# Side-chain replacements in a minibinder against Klebsiella GspL

The target was a periplasmic domain-containing GspL protein from Klebsiella, and the sequence used may represent a single domain. Its site consisted of an exposed β-strand and the largely hydrophobic face of an adjacent helix.

Target sequence: MPLVDRLSALQNILSETPGIRLRALSWDAAGNRLQLDIAAVSSRALEQFTQRAQPRFRVRPGDMITKPDGIEGQLTLEENDG

Starting minibinder, 75 residues: MEETIVTYKKIRDGETLYLIPEDEKGNKILMRFAFASKKAREEHFDPAVSFAKKFAEIVYPNPKIIEKEVPGNGN

Predicted complex (target, then binder):
């Protein structure tokens, strides 16, 4: 899946998921995966983002930090091929 | 409705492109794209910038985007 199509899918998922804020995005051609640093207002918001992302991507959660006002951490969105 | 001024830095660093919108309060989003070559970086420059501008419209309330190209290493 081309980079532009991945970015468009991510944009749509973020716009549909209230309570999710993107803090950083990293992509490299070698791995062709989107590495996201996000802040979620609740675990429910994070679950909604993950559910909406899973049809297009394999979602790999990284380290997550629970705070009184939400959850911060990293997610990796990989090609959904196996 | 209050406009949010967003300064949008575009930085070429080797084969990597950084796209960094930042509002006047210092809230910023780091977007990093590491391409296989400088040629690939340039081929995808305009689409990546277009994505980042549309994304800033989602993140910042009522944004007014000011684009700024910043010199980097390995132009």
């Amino acid at each position: 899946m081309p980079l532009v199509d991945r970015l468009s899918a991510l944009q749509n998922i973020l716009s549909e998921t209230p309570g999710i804020r993107l803090r950083a995005l990293s992509w490299d051609a070698a791995g062709n995966r989107l590495q996201l640093d996000i802040a979620a207002v609740s675990s429910r918001a994070l679950e909604q983002f993950t559910q909406r992302a899973q049809p297009r991507f394999r979602v790999r959660p990284g380290d997550m930090i629970t705070k009184p006002d939400g959850i911060e951490g990293q997610l990796t969105l990989e090609e959904n091929d196996g | 409705m209050e406009e949010t001024i967003v300064t949008y830095k575009k930085i070429r660093d080797g084969e990597t492109l950084y796209l960094i919108p930042e509002d006047e309060k210092g809230n910023k989003i780091l977007m990093r794209f590491a391409f296989a070559s400088k040629k690939a970086r340039e081929e995808h420059f305009d689409p990546a910038v277009s994505f980042a501008k549309k994304f800033a419209e989602i993140v910042y309330p009522n944004p007014k985007i000011i684009e700024k190209e910043v010199p980097g290493n390995g132009n």

The binder's third strand paired with the target strand, with binder Leu30, Arg32 and Ala34 forming backbone hydrogen bonds to target Arg23, Leu25, Trp27 and Ala29. The binder's first helix lay against target helix residues Leu7, Gln11, Leu14 and Ser15.

Each variant was made from and compared with the template, the best design up to that point. All structures and outcomes were computational predictions, assessed at the interface, and none was measured.

## F33I and F51Y

Binder Phe33, in the pairing strand, contacted target Leu3, Leu7, Leu25 and Trp27, while binder Phe51 met Leu7 and Leu25 from the helix. The double replacement scored below the template. Ile33 retained only Trp27, and Tyr51 left Leu25 to lie against target Val4, Leu7 and Ser8. Poorer burial of Leu25 may have contributed, but the two replacements were not separated.

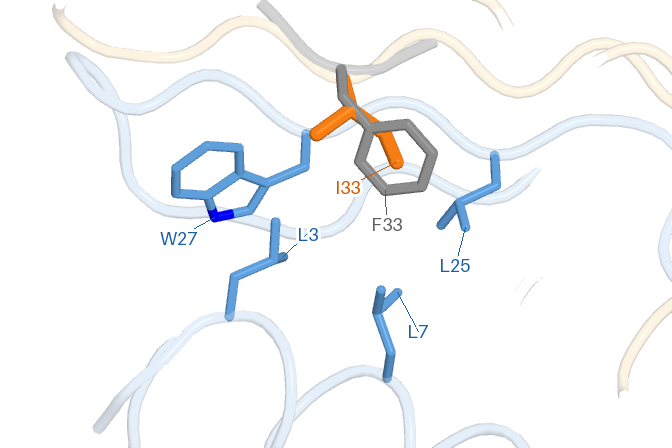
F33I beside target Leu3, Leu7, Leu25 and Trp27, with the old side chain in gray, the new one in orange and target residues in blue. In every panel, a dashed line is a polar contact in that particular model; the text counts only contacts that most of the models share.

## A36R and K54R

Binder loop residue Ala36 grazed target Ala29, and helix residue Lys54 rested on target Gln11. Arginine at both positions was predicted to be tolerated. Arg36 packed against Ala29 and hydrogen-bonded to its backbone, while Arg54 kept the Gln11 contact. Competition from water may have limited the new bond's value.

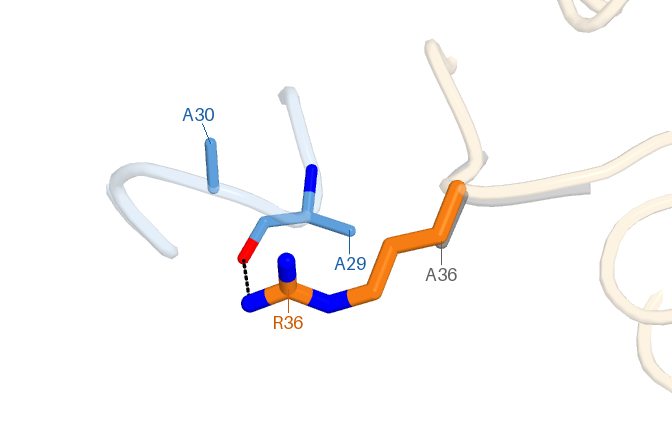
A36R with target Ala29 and Ala30.

## R32A and F33W

Besides pairing through its backbone, binder Arg32 hydrogen-bonded to target Ser26, while its neighbor Phe33 sat among target Leu3, Leu7, Leu25 and Trp27. The variant scored far below the template, and no reliable binding pose emerged. The lost hydrogen bond, crowding by the larger indole ring, or both could have been responsible.

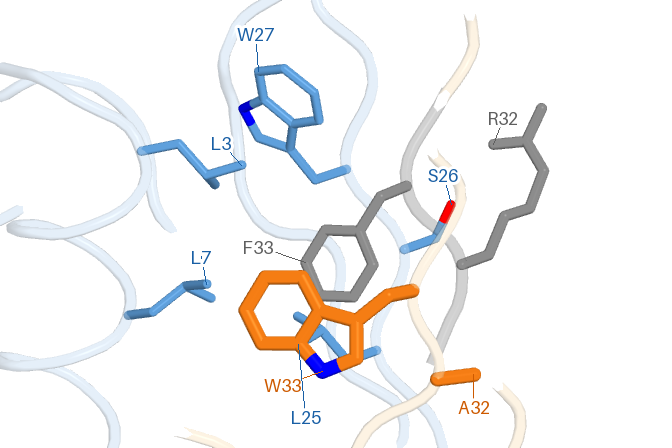
R32A and F33W laid onto the template's pose, with target Leu3, Leu7, Leu25, Ser26 and Trp27.

## V59Q

Val59, in the binder helix, had no consistent contact with the target. Glutamine was predicted to be advantageous, and this variant became the template. Gln59 lay against target Arg21 and Leu22 and hydrogen-bonded to the Leu22 backbone. Its longer, amide-tipped side chain probably helped by reaching a polar group that valine could not satisfy. Binder Phe51 also gained contacts with target Val4 and Ser8 and a backbone hydrogen bond to target Gln11.

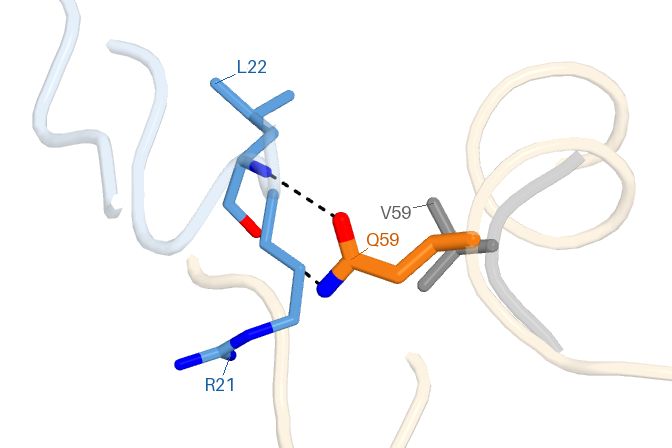
V59Q with target Arg21 and Leu22.

## M31L

Binder Met31, in the pairing strand, rested against target Leu25. The leucine variant scored level with the template. Leu31 only brushed target Leu22 and Leu25, but its similar size and hydrophobicity may have let it fill much the same space.

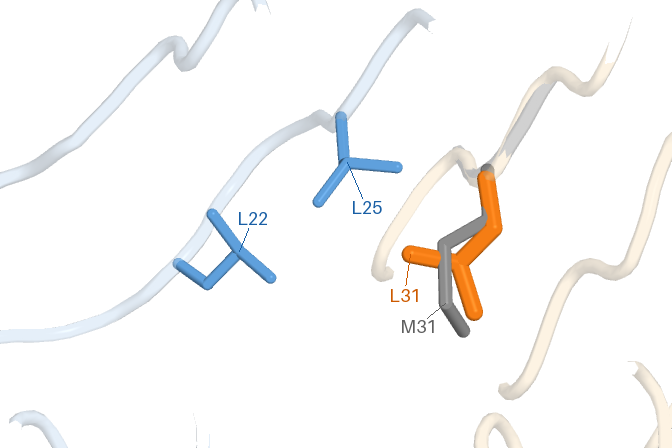
M31L with target Leu22 and Leu25.

## F35L

Binder Phe35, in the loop after the pairing strand, contacted target Leu3 and Trp27. Leucine was predicted to be severely damaging. It kept Trp27 but lost Leu3, and although binder His44 now met both, binder Phe51 lost its hold on target Gln11. A branched aliphatic group may have been a poor substitute for a flat ring here.

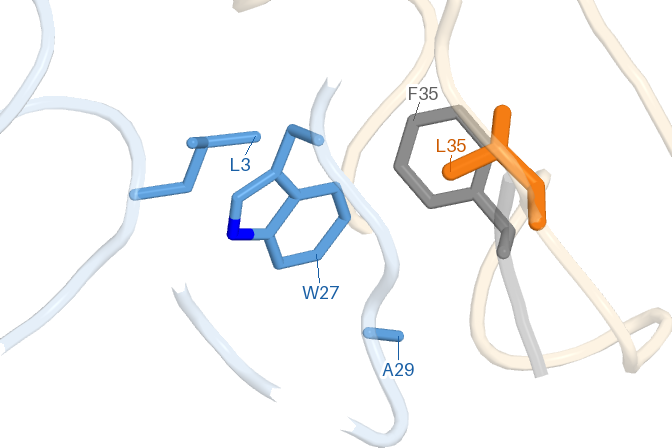
F35L with target Leu3, Trp27 and Ala29.

## A34K and F35Y

Binder Ala34 paired with target Trp27 and Ala29 and touched Asp28, while binder Phe35 covered target Leu3 and Trp27. Together, the replacements were predicted to be tolerated. Lys34 preserved the alanine's contacts, and Tyr35 retained only Trp27. Because tyrosine lost Leu3 just as leucine had, the aromatic ring probably mattered more than that contact, though Lys34 could have compensated.

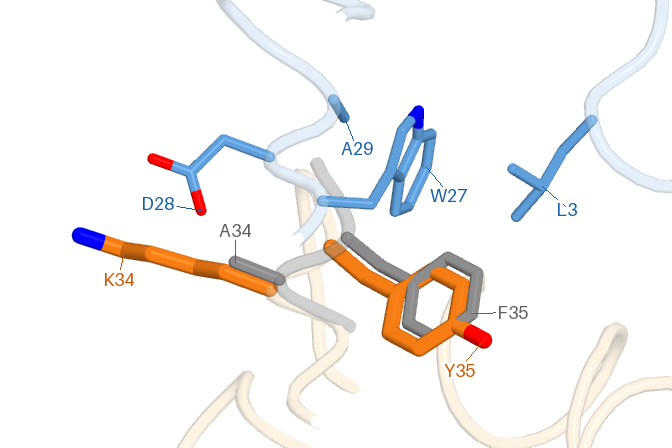
A34K and F35Y with target Leu3, Trp27, Asp28 and Ala29.

## A36Y

In the binder loop, Ala36 made only glancing contact with target Ala29. The tyrosine variant scored below the template. Tyr36 spread over target Asp28, Ala29 and Ala30, but binder Phe51 lost target Val4, Ser8 and its hydrogen bond to Gln11. Accommodating the ring may have shifted the binder helix unfavorably.

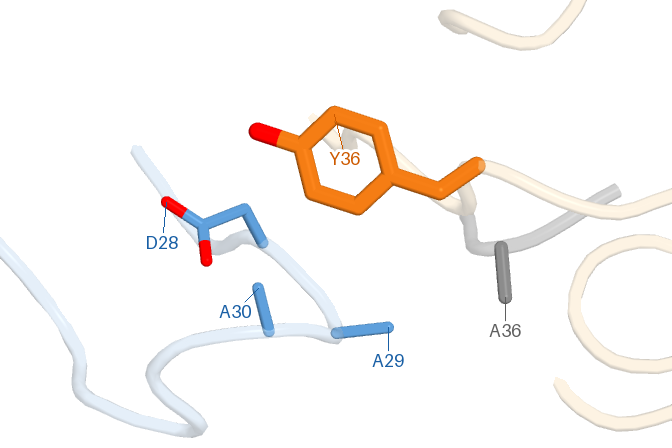
A36Y with target Asp28, Ala29 and Ala30.

## F35M

The ring of binder Phe35 lay against target Leu3 and Trp27. Its replacement with methionine was predicted to be damaging. Met35 merely skimmed target Trp27 and Ala29, and binder Phe51 again lost contacts with the target helix. This suggested that hydrophobicity alone was insufficient at position 35.

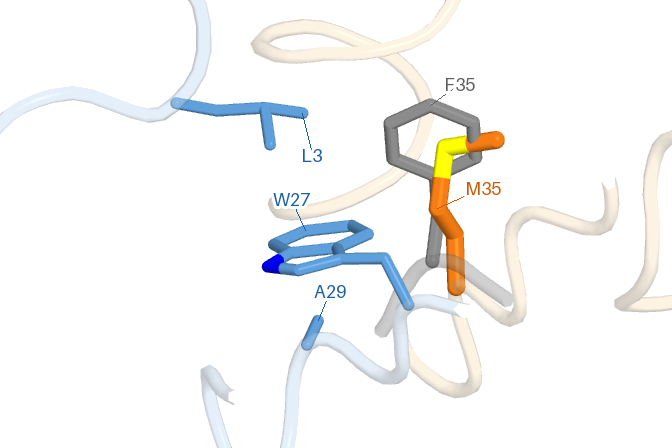
F35M with target Leu3, Trp27 and Ala29.

## I29K and F33R

In the binder strand, Ile29 touched target Leu22, and Phe33 touched target Leu3, Leu7, Leu25 and Trp27. The variant scored far below the template and could not be placed on the target with confidence. Burying positive charges against nonpolar surfaces was the likely cost, although neither replacement was tested alone.

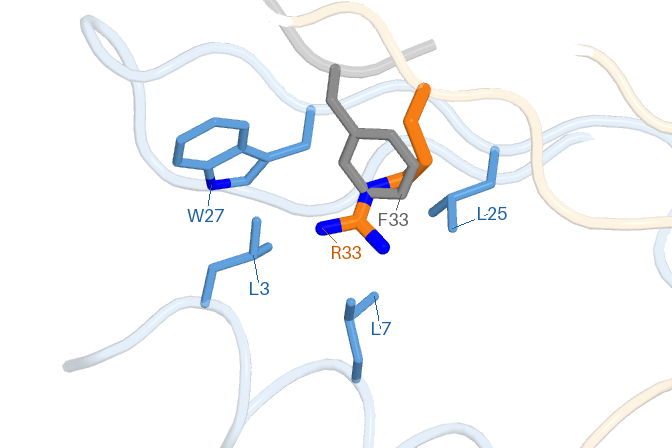
F33R laid onto the template's pose, with target Leu3, Leu7, Leu25 and Trp27.

## F33M

Binder Phe33 bridged Leu3 and Leu7 of the target helix and Leu25 and Trp27 of the target strand. Methionine scored about the same as the template. Met33 kept only Leu7, suggesting that a flexible hydrophobic side chain could serve without reproducing all of the ring's contacts.

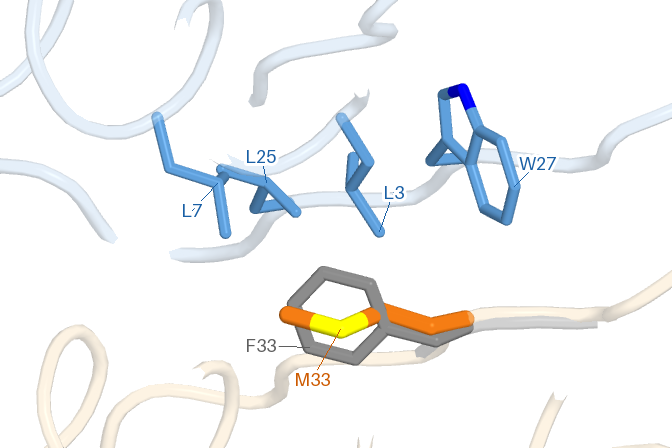
F33M with target Leu3, Leu7, Leu25 and Trp27.

## K28I and M31A

Binder strand residue Lys28 scarcely reached target Arg23, while binder Met31 contacted target Leu25. The pair of replacements was predicted to be highly damaging and gave no dependable pose. Since leucine had been tolerated at position 31, alanine may have removed necessary hydrophobic bulk, but an effect of K28I could not be excluded.

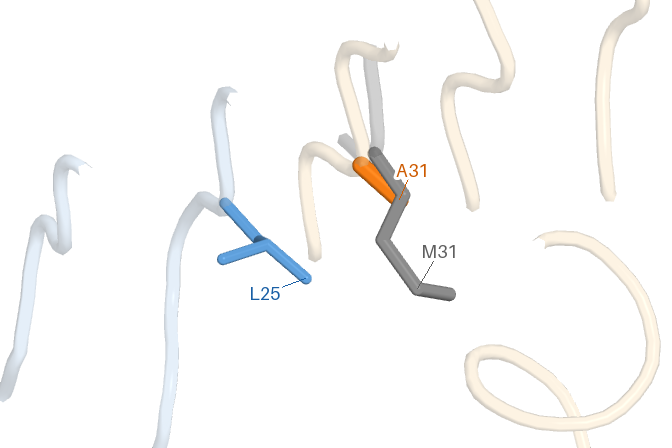
M31A laid onto the template's pose, with target Leu25.

## F33L

Leucine replaced binder Phe33 in the patch formed by target Leu3, Leu7, Leu25 and Trp27. It was predicted to be tolerated. Leu33 touched only Trp27, as Ile33 had, so the earlier decline with F33I and F51Y may have arisen from Tyr51 or from isoleucine's β-branched shape.

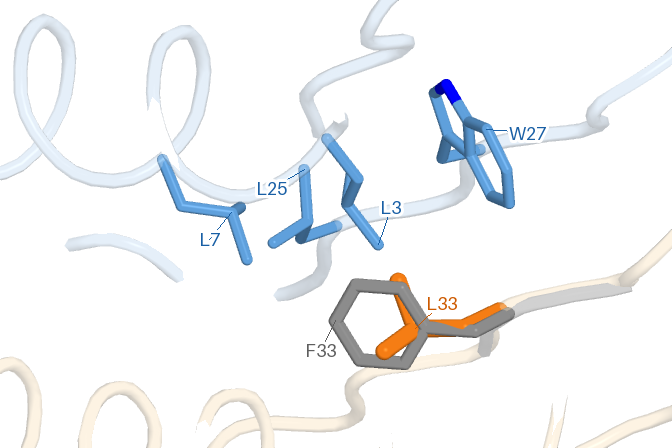
F33L with target Leu3, Leu7, Leu25 and Trp27.

## F55I and I58Q

In the template's helix, Phe55 contacted target Leu7, Leu10, Gln11, Leu14, Leu22 and Leu25, and Ile58 met target Gln11 and Leu14. The variant scored above the template and took its place, carrying V59Q with it. Ile55 touched only Leu22, Gln58 rested on target Ser15, and binder Pro47 and Phe51 gained target Val4 and Leu10, respectively. The smaller residue at 55 may have let the helices settle differently, and glutamine may have suited the polar serine, but neither could be credited alone.

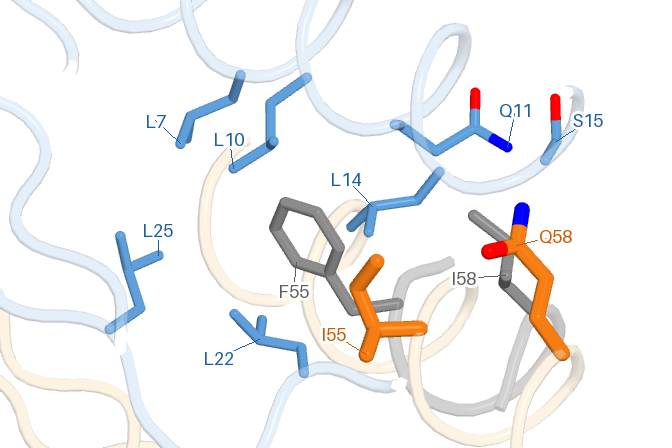
F55I and I58Q with target Leu7, Leu10, Gln11, Leu14, Ser15, Leu22 and Leu25.

## Y8I

Tyr8, in the binder's first strand, made no persistent contact with the target. Isoleucine was predicted to be advantageous and was incorporated into the template. Ile8 also stayed clear of the target, while binder Met31 and Ile55 lost their contacts with target Leu25 and Leu22, respectively. The contacts did not explain the gain.

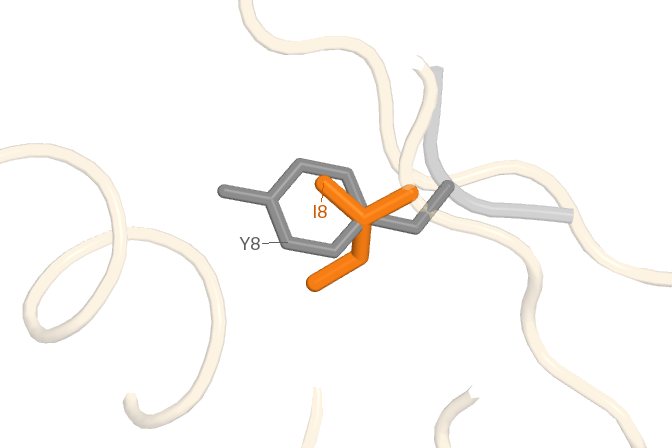
Y8I, with no target residue near enough to be drawn.

## L30K

Binder Leu30 formed backbone hydrogen bonds with target Arg23 and Leu25. The lysine variant scored on a par with the template. Lys30 kept the same bonds, and its charge probably remained exposed to solvent.

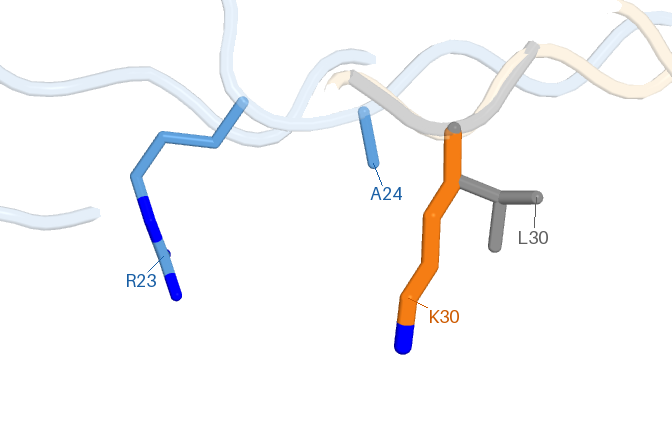
L30K with target Arg23 and Ala24.

## L30A

Alanine shortened the side chain of binder Leu30, whose backbone paired with target Arg23 and Leu25. This replacement was predicted to be tolerated. The pairing again persisted, suggesting that the position contributed mainly through its backbone.

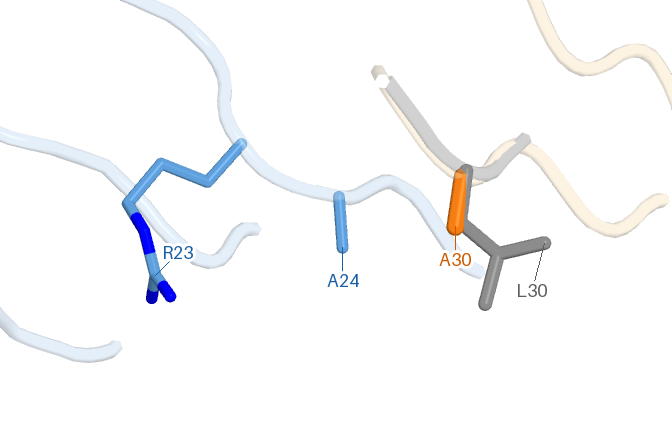
L30A with target Arg23 and Ala24.

## A48Y

Ala48, in the binder helix, lay just within reach of target Leu7. Tyrosine scored about level with the template. Tyr48 contacted target Leu3, Val4 and Leu7, while binder His44 shifted from Leu3 to Val4. The added contacts brought no predicted benefit, perhaps because the ring partly displaced existing packing.

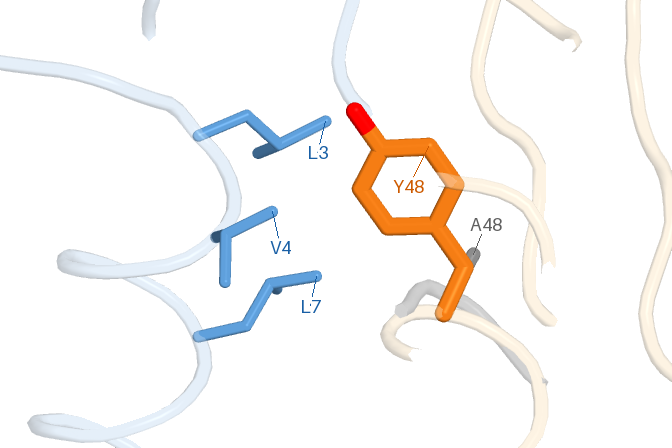
A48Y with target Leu3, Val4 and Leu7.

## The design with Y8I, F55I, I58Q and V59Q

The best design overall carried Y8I, F55I, I58Q and V59Q. It scored far above the starting design, and its interface was predicted with confidence.

Final sequence: MEETIVTIKKIRDGETLYLIPEDEKGNKILMRFAFASKKAREEHFDPAVSFAKKIAEQQYPNPKIIEKEVPGNGN

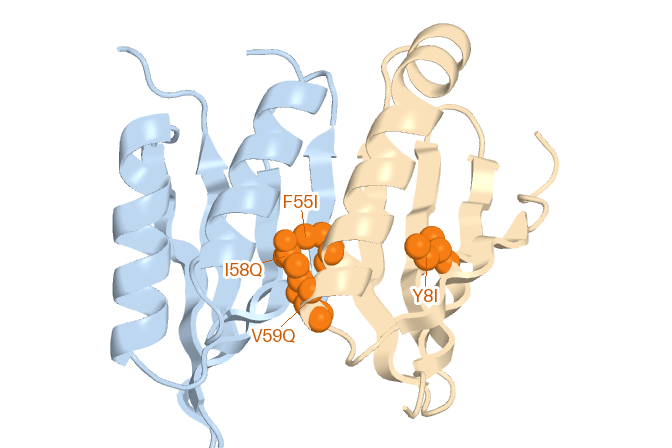
The final complex, with the target in pale blue, the binder in pale orange and side chains that differ from the start as orange spheres.

The predictions favored a binder that paired with the target strand through the backbone of positions 30, 32 and 34, with Arg32 also bonding to target Ser26. Position 30 accepted leucine, lysine or alanine, whereas the intervening positions appeared to need hydrophobic side chains: isoleucine at 29, methionine or leucine at 31, and phenylalanine, methionine or leucine at 33. Binder position 35 favored an aromatic ring against target Trp27.

In the binder helix, the favored arrangement kept Phe51 against target Leu7, Leu10, Gln11 and Leu25, combined Ile55 with Gln58, and placed Gln59 at the backbone of target Leu22. Away from the interface, isoleucine was preferred to tyrosine at binder position 8.

The predictions argued against leucine or methionine at binder position 35 and tyrosine at 36. They also disfavored positive charges at 29 and 33, R32A with F33W, K28I with M31A, and F33I with F51Y, each tested only as a pair. Overall, they favored intact strand pairing and hydrophobic packing with polar side chains at the rim, and gave no advantage to extra bulk at 36 or 48.